# A minibinder for a MarR family transcriptional regulator

The target is a MarR family transcriptional regulator from Oscillospiraceae, possibly a single domain of it: MERDAPSRADWSRDDTVSRISRTRAAANAFLQARLARLGLGGLATSHGEILTALLARGEMQMGQLAGCIGRDPSTATALVKKLAALGYLQTRPAPHSRRAVLVSLTPQGRALEEAFSSISQQLQESYRAGIDEGELAVFRRVLSQIEENLRRATEEE

The starting design is a minibinder of 84 residues: DAFEAFLAKLPGLSEETKAIFRGMRNSQTNYFQKTEQRLDEEARESSDPEEVKEAYKRFERAKRAWFDFLLKLMARAAKGQEKQ

Folding the sequences together gives this model.
Amino acid sequence: MERDAPSRADWSRDDTVSRISRTRAAANAFLQARLARLGLGGLATSHGEILTALLARGEMQMGQLAGCIGRDPSTATALVKKLAALGYLQTRPAPHSRRAVLVSLTPQGRALEEAFSSISQQLQESYRAGIDEGELAVFRRVLSQIEENLRRATEEE
Amino acid sequence: DAFEAFLAKLPGLSEETKAIFRGMRNSQTNYFQKTEQRLDEEARESSDPEEVKEAYKRFERAKRAWFDFLLKLMARAAKGQEKQ
Repeated sequence: MERDAPSRADWSRDDTVSRISRTRAAANAFLQARLARLGLGGLATSHGEILTALLARGEMQMGQLAGCIGRDPSTATALVKKLAALGYLQTRPAPHSRRAVLVSLTPQGRALEEAFSSISQQLQESYRAGIDEGELAVFRRVLSQIEENLRRATEEE
Repeated sequence: DAFEAFLAKLPGLSEETKAIFRGMRNSQTNYFQKTEQRLDEEARESSDPEEVKEAYKRFERAKRAWFDFLLKLMARAAKGQEKQ
């Protein structure tokens, strides 16, 4: 039985990665519209990831934060810099290292995380329409496996 | 209270948007209550009255700054929703 590798025709019909990309774009558009309603149109969902990580784990080094959100250090630094400039984060030098930077939430950043959490909940409620919980659970497992397969394949090179 | 009075005066905000601002206020009020409790405990253990006094001053300044931030954000949201 030979169903393991796609033929050229099978490849052109498999839109899995395109579907994931379009779904992410739709979710981002949903969240951006809600952020704009709150006077927060200059922020993106990636800023919310920073806030949630810091709320859950407290003050941490920039490198740790990049790891928590699955981003490279330069991207994490740019996100932190913008949030700090707006008063949502603060930074300070780490003890024992002049190059290490510690990042923490300000009171405004804690409040902003609440707003992101609320619109994330609205997103989750919206995309569940017409989908039962069993279907969603299976979908999440499959998506996680695809992610791990690709990560592992990349590391093996 | 003053927050609700200010929010009620802002035109054009949906109830959904107002609910998010209320959630932000409530969450931060709970955080400040817990922070104050920790400060009270530290004050009882401290032998330095000036350190205690300065810690409470910083806490009160942070609370005022946060309320000012929230009021400005709500006003900005209302202004954006009053589009021409």

The site comprises the target's Arg37 to Leu40, its Tyr88, and the helix running from Pro107 past Ser118. Binder helix 2 lies along that helix and reaches the target's Arg37 and Leu38, while binder helix 3 runs from the target's Pro107 across Tyr88 to Gly39 and Leu38.

All structures and binding outcomes here are computed predictions, not measurements. Each variant is compared with the reference, the best design so far, and all mutations are in the binder.

## Contacts along helices 2 and 3

The first variant changes arginine 76 to leucine, and predicted binding is reduced. Arg76, in helix 3, hydrogen bonds to the backbone of the target's Gly39. Leucine has no side-chain donor and only grazes that residue, so the missing bond is a likely cause. Contact with the target's Ala111 also passes from binder Trp66 to Gln28.

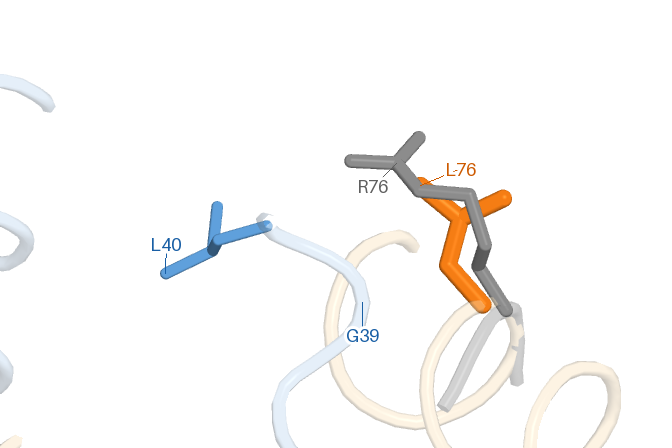
Arginine 76 to leucine beside Gly39 and Leu40, with the old side chain gray, the new one orange and target residues blue. These views use one predicted model apiece and draw its polar contacts as dashes; a bond that most other predictions lack is treated as absent in the text.

Changing methionine 24 to arginine greatly reduces predicted binding. Met24, in helix 2, rests against the target's Ala111, Glu114 and Ala115, whereas the variant has no reliable placement on the target. Despite the nearby glutamate, a charged group probably suits the two alanine methyl groups poorly.

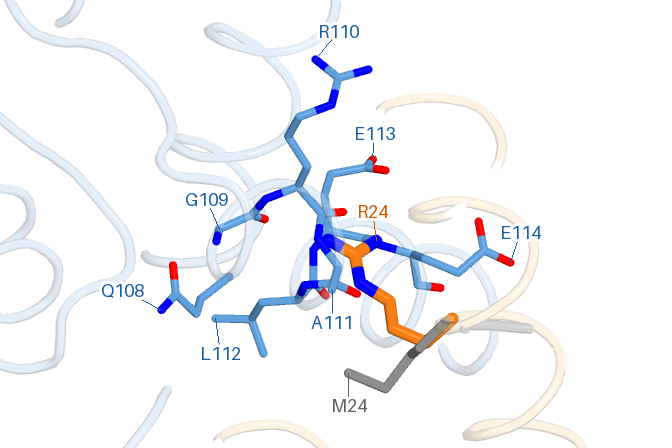
Methionine 24 to arginine, overlaid on the reference pose, near the target's Arg110, Ala111 and Glu114.

The next variant pairs phenylalanine 32 to tyrosine with leucine 73 to valine. Predicted binding is sharply reduced. Phe32 only brushes the target's Pro107, while Leu73 covers its Gly39 and Leu40. The shorter valine may fail to reach that surface, but the variant's arrangement is uncertain and the two effects cannot be separated.

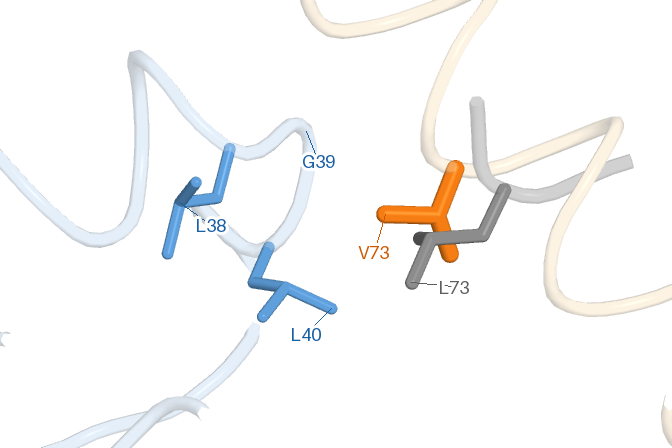
Leucine 73 to valine beside the target's Leu38, Gly39 and Leu40.

With phenylalanine 69 to asparagine, predicted binding is greatly reduced. The ring of Phe69, in helix 3, lies against the target's Tyr88 and Gln108. A small polar amide offers much less surface, which may explain why no convincing complex emerges.

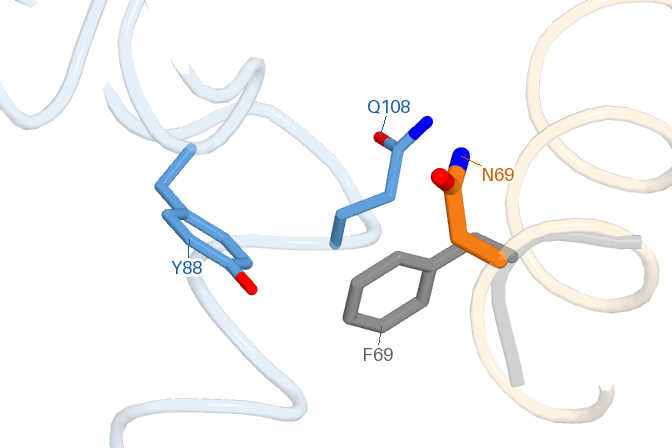
Phenylalanine 69 to asparagine beside the target's Tyr88 and Gln108.

Isoleucine 20 to tyrosine reduces predicted binding by a wide margin. Ile20, in helix 2, nestles among the target's Leu38, Ala115 and Ser118. The variant cannot be placed with confidence, suggesting that this space suits a compact aliphatic group better than a ring with a polar tip.

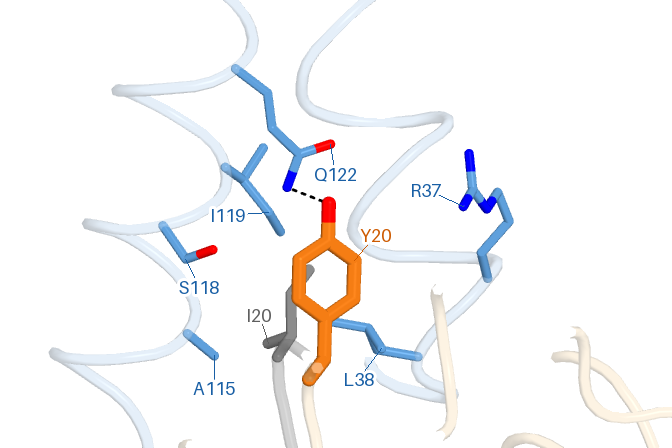
Isoleucine 20 to tyrosine among the target's Leu38, Ala115 and Ser118.

## The end of helix 3 and the central surface

When glycine 80 is changed to tyrosine, predicted binding is improved. Gly80, near the end of helix 3, makes no lasting contact, but the tyrosine lies against the target's Ala36 and Arg37. Binder Ser14 also gains a hydrogen bond to Arg37, and binder Arg76 settles against Gly39. The ring probably helps by covering additional surface, and replacing glycine may steady the helix. This variant becomes the reference.

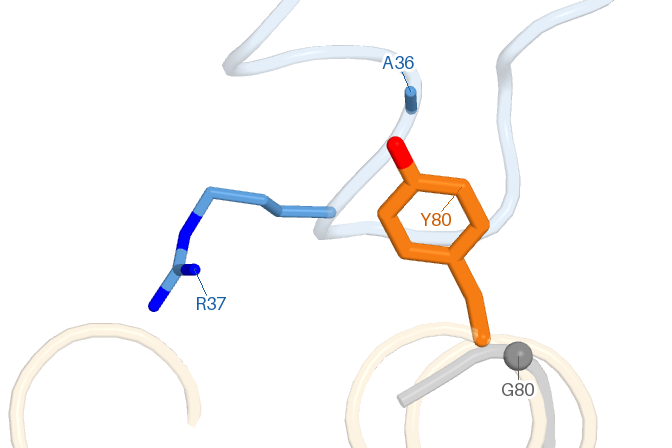
Glycine 80 to tyrosine beside the target's Ala36 and Arg37.

Combining tyrosine 31 to arginine with phenylalanine 69 to tryptophan leaves predicted binding greatly reduced. In the reference, Tyr31 leans on the target's Arg110, and Phe69 on its Tyr88 and Gln108. An arginine facing Arg110 could be repelled, but with no dependable model of the complex, neither mutation can be singled out.

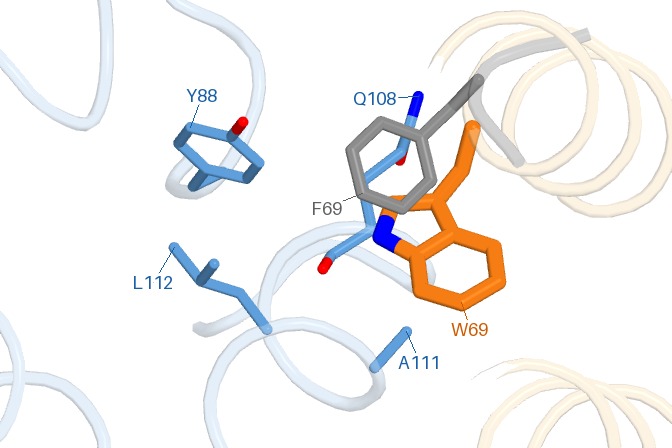
Phenylalanine 69 to tryptophan, overlaid on the reference pose, near the target's Tyr88, Gln108 and Ala111.

Leucine 73 to lysine together with alanine 77 to serine sharply reduces predicted binding, leaving the binder's position unresolved. Leu73 ordinarily meets the target's Gly39 and Leu40, and Ala77 its Leu38. Burying a lysine charge there could be costly, although this pair does not isolate that effect.

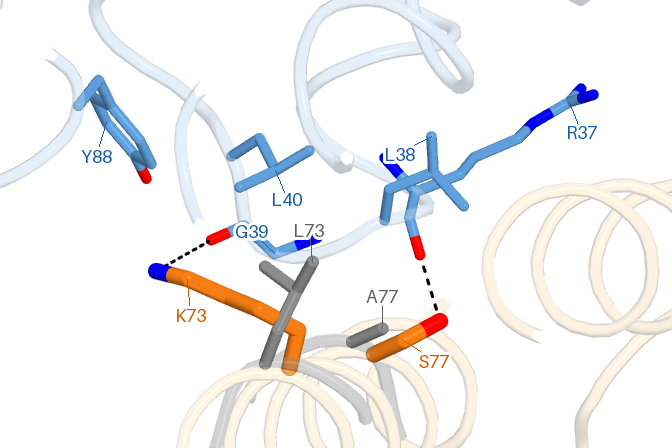
Leucine 73 to lysine and alanine 77 to serine along the target's Arg37 to Leu40.

A variant carrying isoleucine 20 to histidine and alanine 62 to tryptophan shows much reduced predicted binding. Ala62 has no stable contact to lose, whereas Ile20 fills the space by the target's Leu38, Ala115 and Ser118. Histidine may fit poorly, as tyrosine seems to, but no trustworthy complex is obtained and the bulky tryptophan could also contribute.

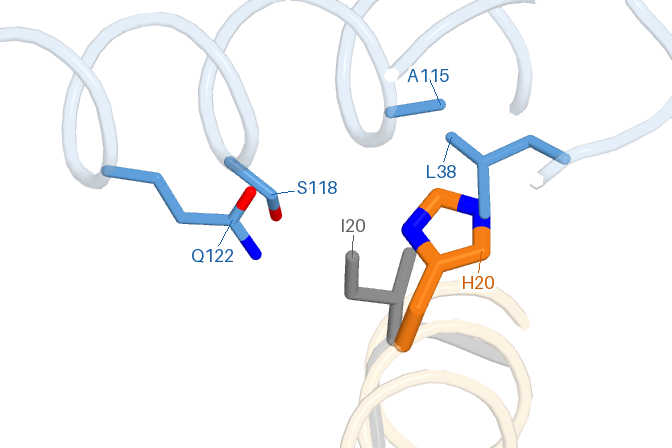
Isoleucine 20 to histidine, overlaid on the reference pose, near the target's Leu38, Ala115 and Ser118.

For threonine 17 to tryptophan with methionine 24 to glutamine, predicted binding is greatly reduced and no clear docking arrangement remains. Thr17 only skims the target's Arg37 and Leu38, where tryptophan might crowd the helix. Glutamine, like arginine earlier, would bring a polar group to the target's Ala111 and Ala115. Either could be responsible.

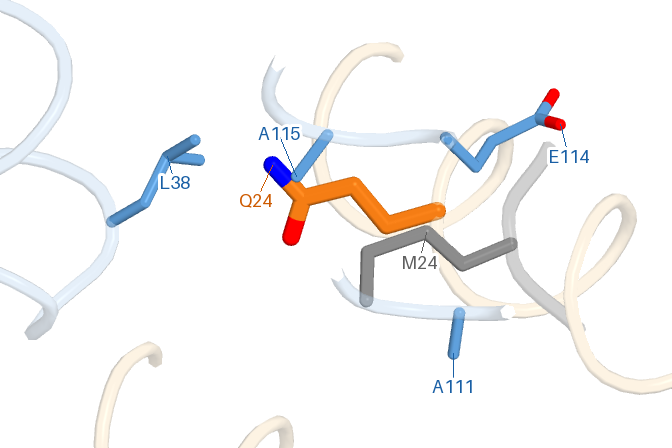
Methionine 24 to glutamine, overlaid on the reference pose, near the target's Ala111, Glu114 and Ala115.

## Around Gln108, Glu114 and Leu38

Serine 27 to histidine and alanine 65 to leucine together reduce predicted binding greatly. Both original residues scarcely reach the target. His27 now contacts and hydrogen bonds to the target's Glu114, Leu65 meets its Gln108, and binder Phe69 gains its Ala111 and Leu112.

However, binder Met24 loses the target's Ala111, Trp66 loses Pro107, and Leu73 loses Gly39. The larger side chains may shift the binder, trading established central contacts for less useful ones.

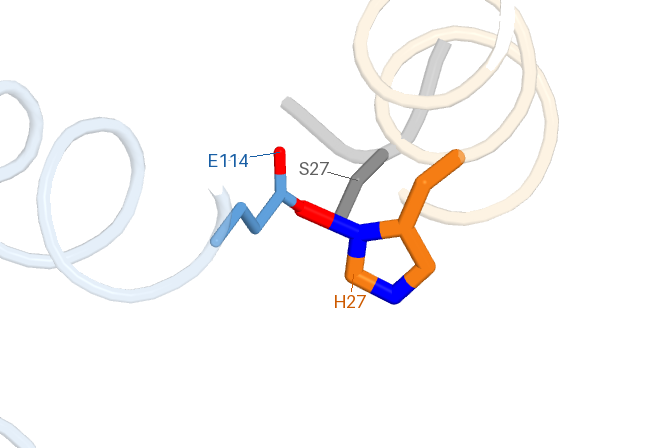
Serine 27 to histidine beside the target's Glu114.

With phenylalanine 21 to tyrosine and phenylalanine 69 to alanine, predicted binding is heavily reduced and the binder finds no well-defined position. The first adds a hydroxyl to a ring that touches the target's nonpolar Leu38. The second removes the ring facing its Tyr88 and Gln108. The asparagine result makes that removal a plausible cause, without clearing Tyr21.

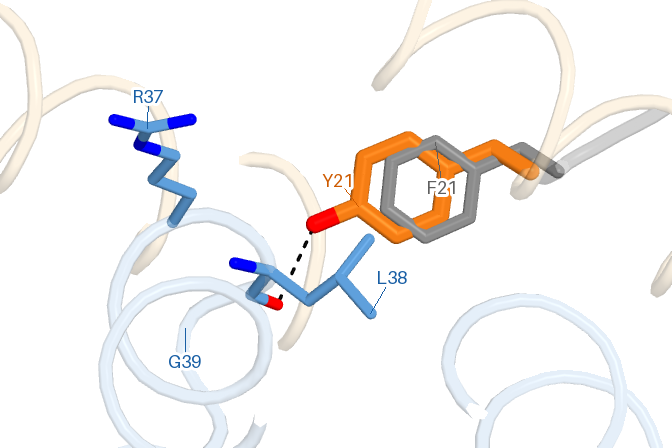
Phenylalanine 21 to tyrosine beside the target's Arg37, Leu38 and Gly39.

Pairing phenylalanine 69 to tryptophan with alanine 77 to serine improves predicted binding. Trp69 keeps phenylalanine's contacts with the target's Tyr88 and Gln108, extends to Ala111, and hydrogen bonds to Tyr88. Ser77 retains alanine's contact with the target's Leu38 and adds a hydrogen bond to the Arg37 backbone. Binder Ser14 loses its bond to Arg37, and Arg76 its close fit against Gly39.

Both mutations enter the reference, and the credit cannot be divided. Each appeared earlier in an unfavorable pair, which points toward Arg31 and Lys73 as the likelier liabilities in those variants.

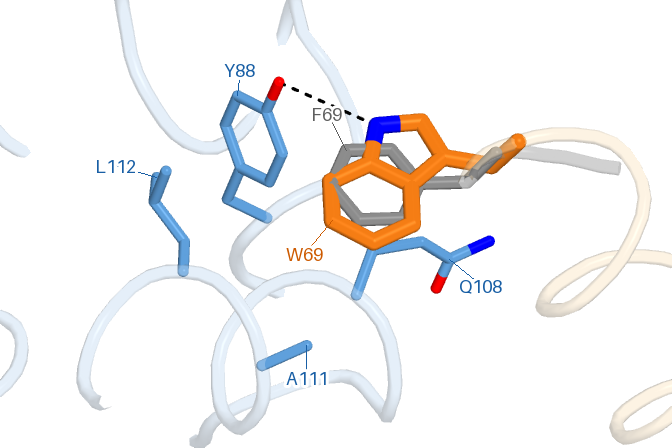
Phenylalanine 69 to tryptophan beside the target's Tyr88, Gln108, Ala111 and Leu112.

## Near Arg34 and Pro107

Shortening glutamate 16 to aspartate leaves predicted binding essentially unchanged. In the reference, Glu16 of helix 2 forms salt bridges with the target's Arg34 and Arg37, and touches and hydrogen bonds to its Gln122. Asp16 merely grazes Gln122, while binder Trp66 gains a hydrogen bond to the target's Pro107 backbone. The salt bridges may contribute little, or the new bond may compensate. Glu16 stays.

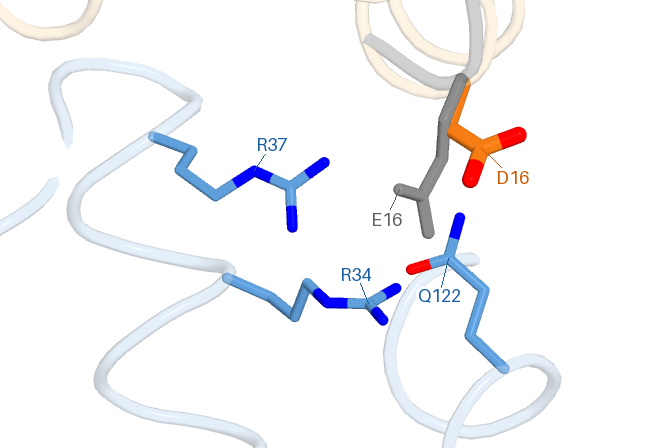
Glutamate 16 to aspartate near the target's Arg34, Arg37 and Gln122.

With alanine 2 to glutamate and tryptophan 66 to phenylalanine, predicted binding is improved. Position 2, in helix 1, has no persistent target contact in either form. Phe66 meets the target's Pro107, Gln108 and Ala111, just as Trp66 does. The contacts therefore do not explain the gain. Both mutations are carried forward.

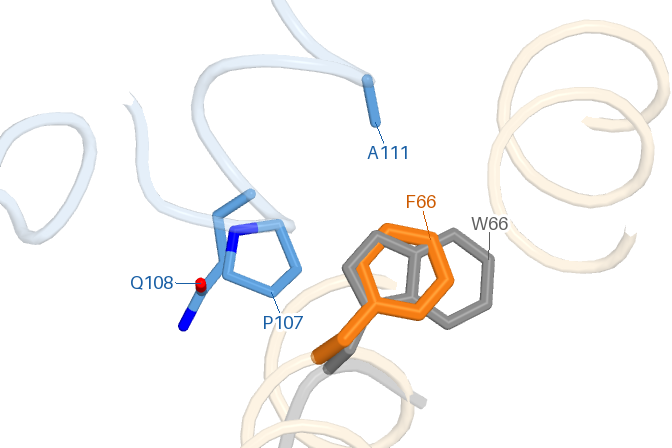
Tryptophan 66 to phenylalanine beside the target's Pro107, Gln108 and Ala111.

Serine 27 to lysine with alanine 62 to glutamine leaves predicted binding about the same. Where the original residues make only glancing contact, Lys27 lies against the target's Glu114 in a salt bridge and Gln62 rests on its Pro107. Such peripheral contacts may only repay the cost of displacing water and restraining flexible side chains. The reference is retained.

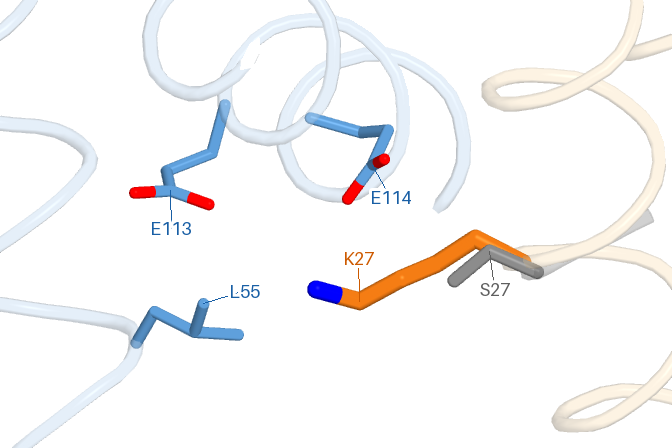
Serine 27 to lysine near the target's Glu113 and Glu114.

## The whole interface

The best design carries Glu2, Phe66, Trp69, Ser77 and Tyr80. Its modelled interface is confident, and its predicted binding is greatly improved over the start.

Its sequence is: DEFEAFLAKLPGLSEETKAIFRGMRNSQTNYFQKTEQRLDEEARESSDPEEVKEAYKRFERAKRAFFDWLLKLMARSAKYQEKQ

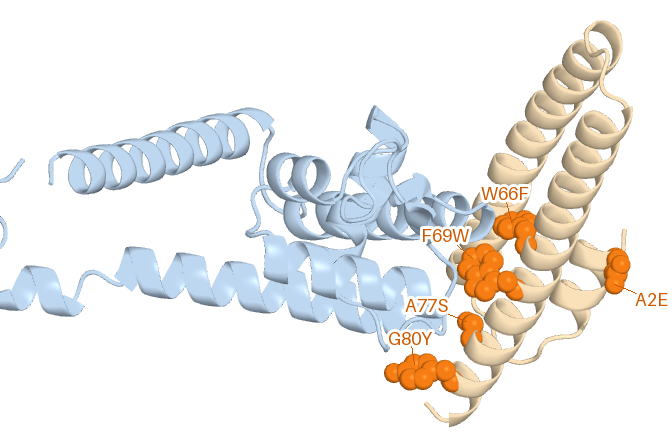
The final complex, with the target pale blue, the binder pale orange and side chains that differ from the start as orange spheres.

On helix 2, the predictions favor a compact aliphatic residue at position 20 and a flexible nonpolar one at 24, covering the target's Leu38, Ala111 and Ala115. Phe21 against the target's Leu38 and Tyr31 against its Arg110 appear worth keeping, though neither is tested alone.

On helix 3, they favor phenylalanine at 66 by the target's Pro107, a large aromatic at 69 by Tyr88, leucine at 73 over Gly39 and Leu40, and tyrosine at 80 against Ala36 and Arg37. Arg76 and Ser77 supply hydrogen bonds to the backbone of the target's Gly39 and Arg37.

The predictions argue against polar rings at 20, polar or charged groups at 24, small residues at 69 and leucine at 76, and less directly against shortening or charging 73. Extra polar contacts with the target's Glu114 bring no predicted gain in the pairs tried, and appear to matter less than preserving the central nonpolar fit.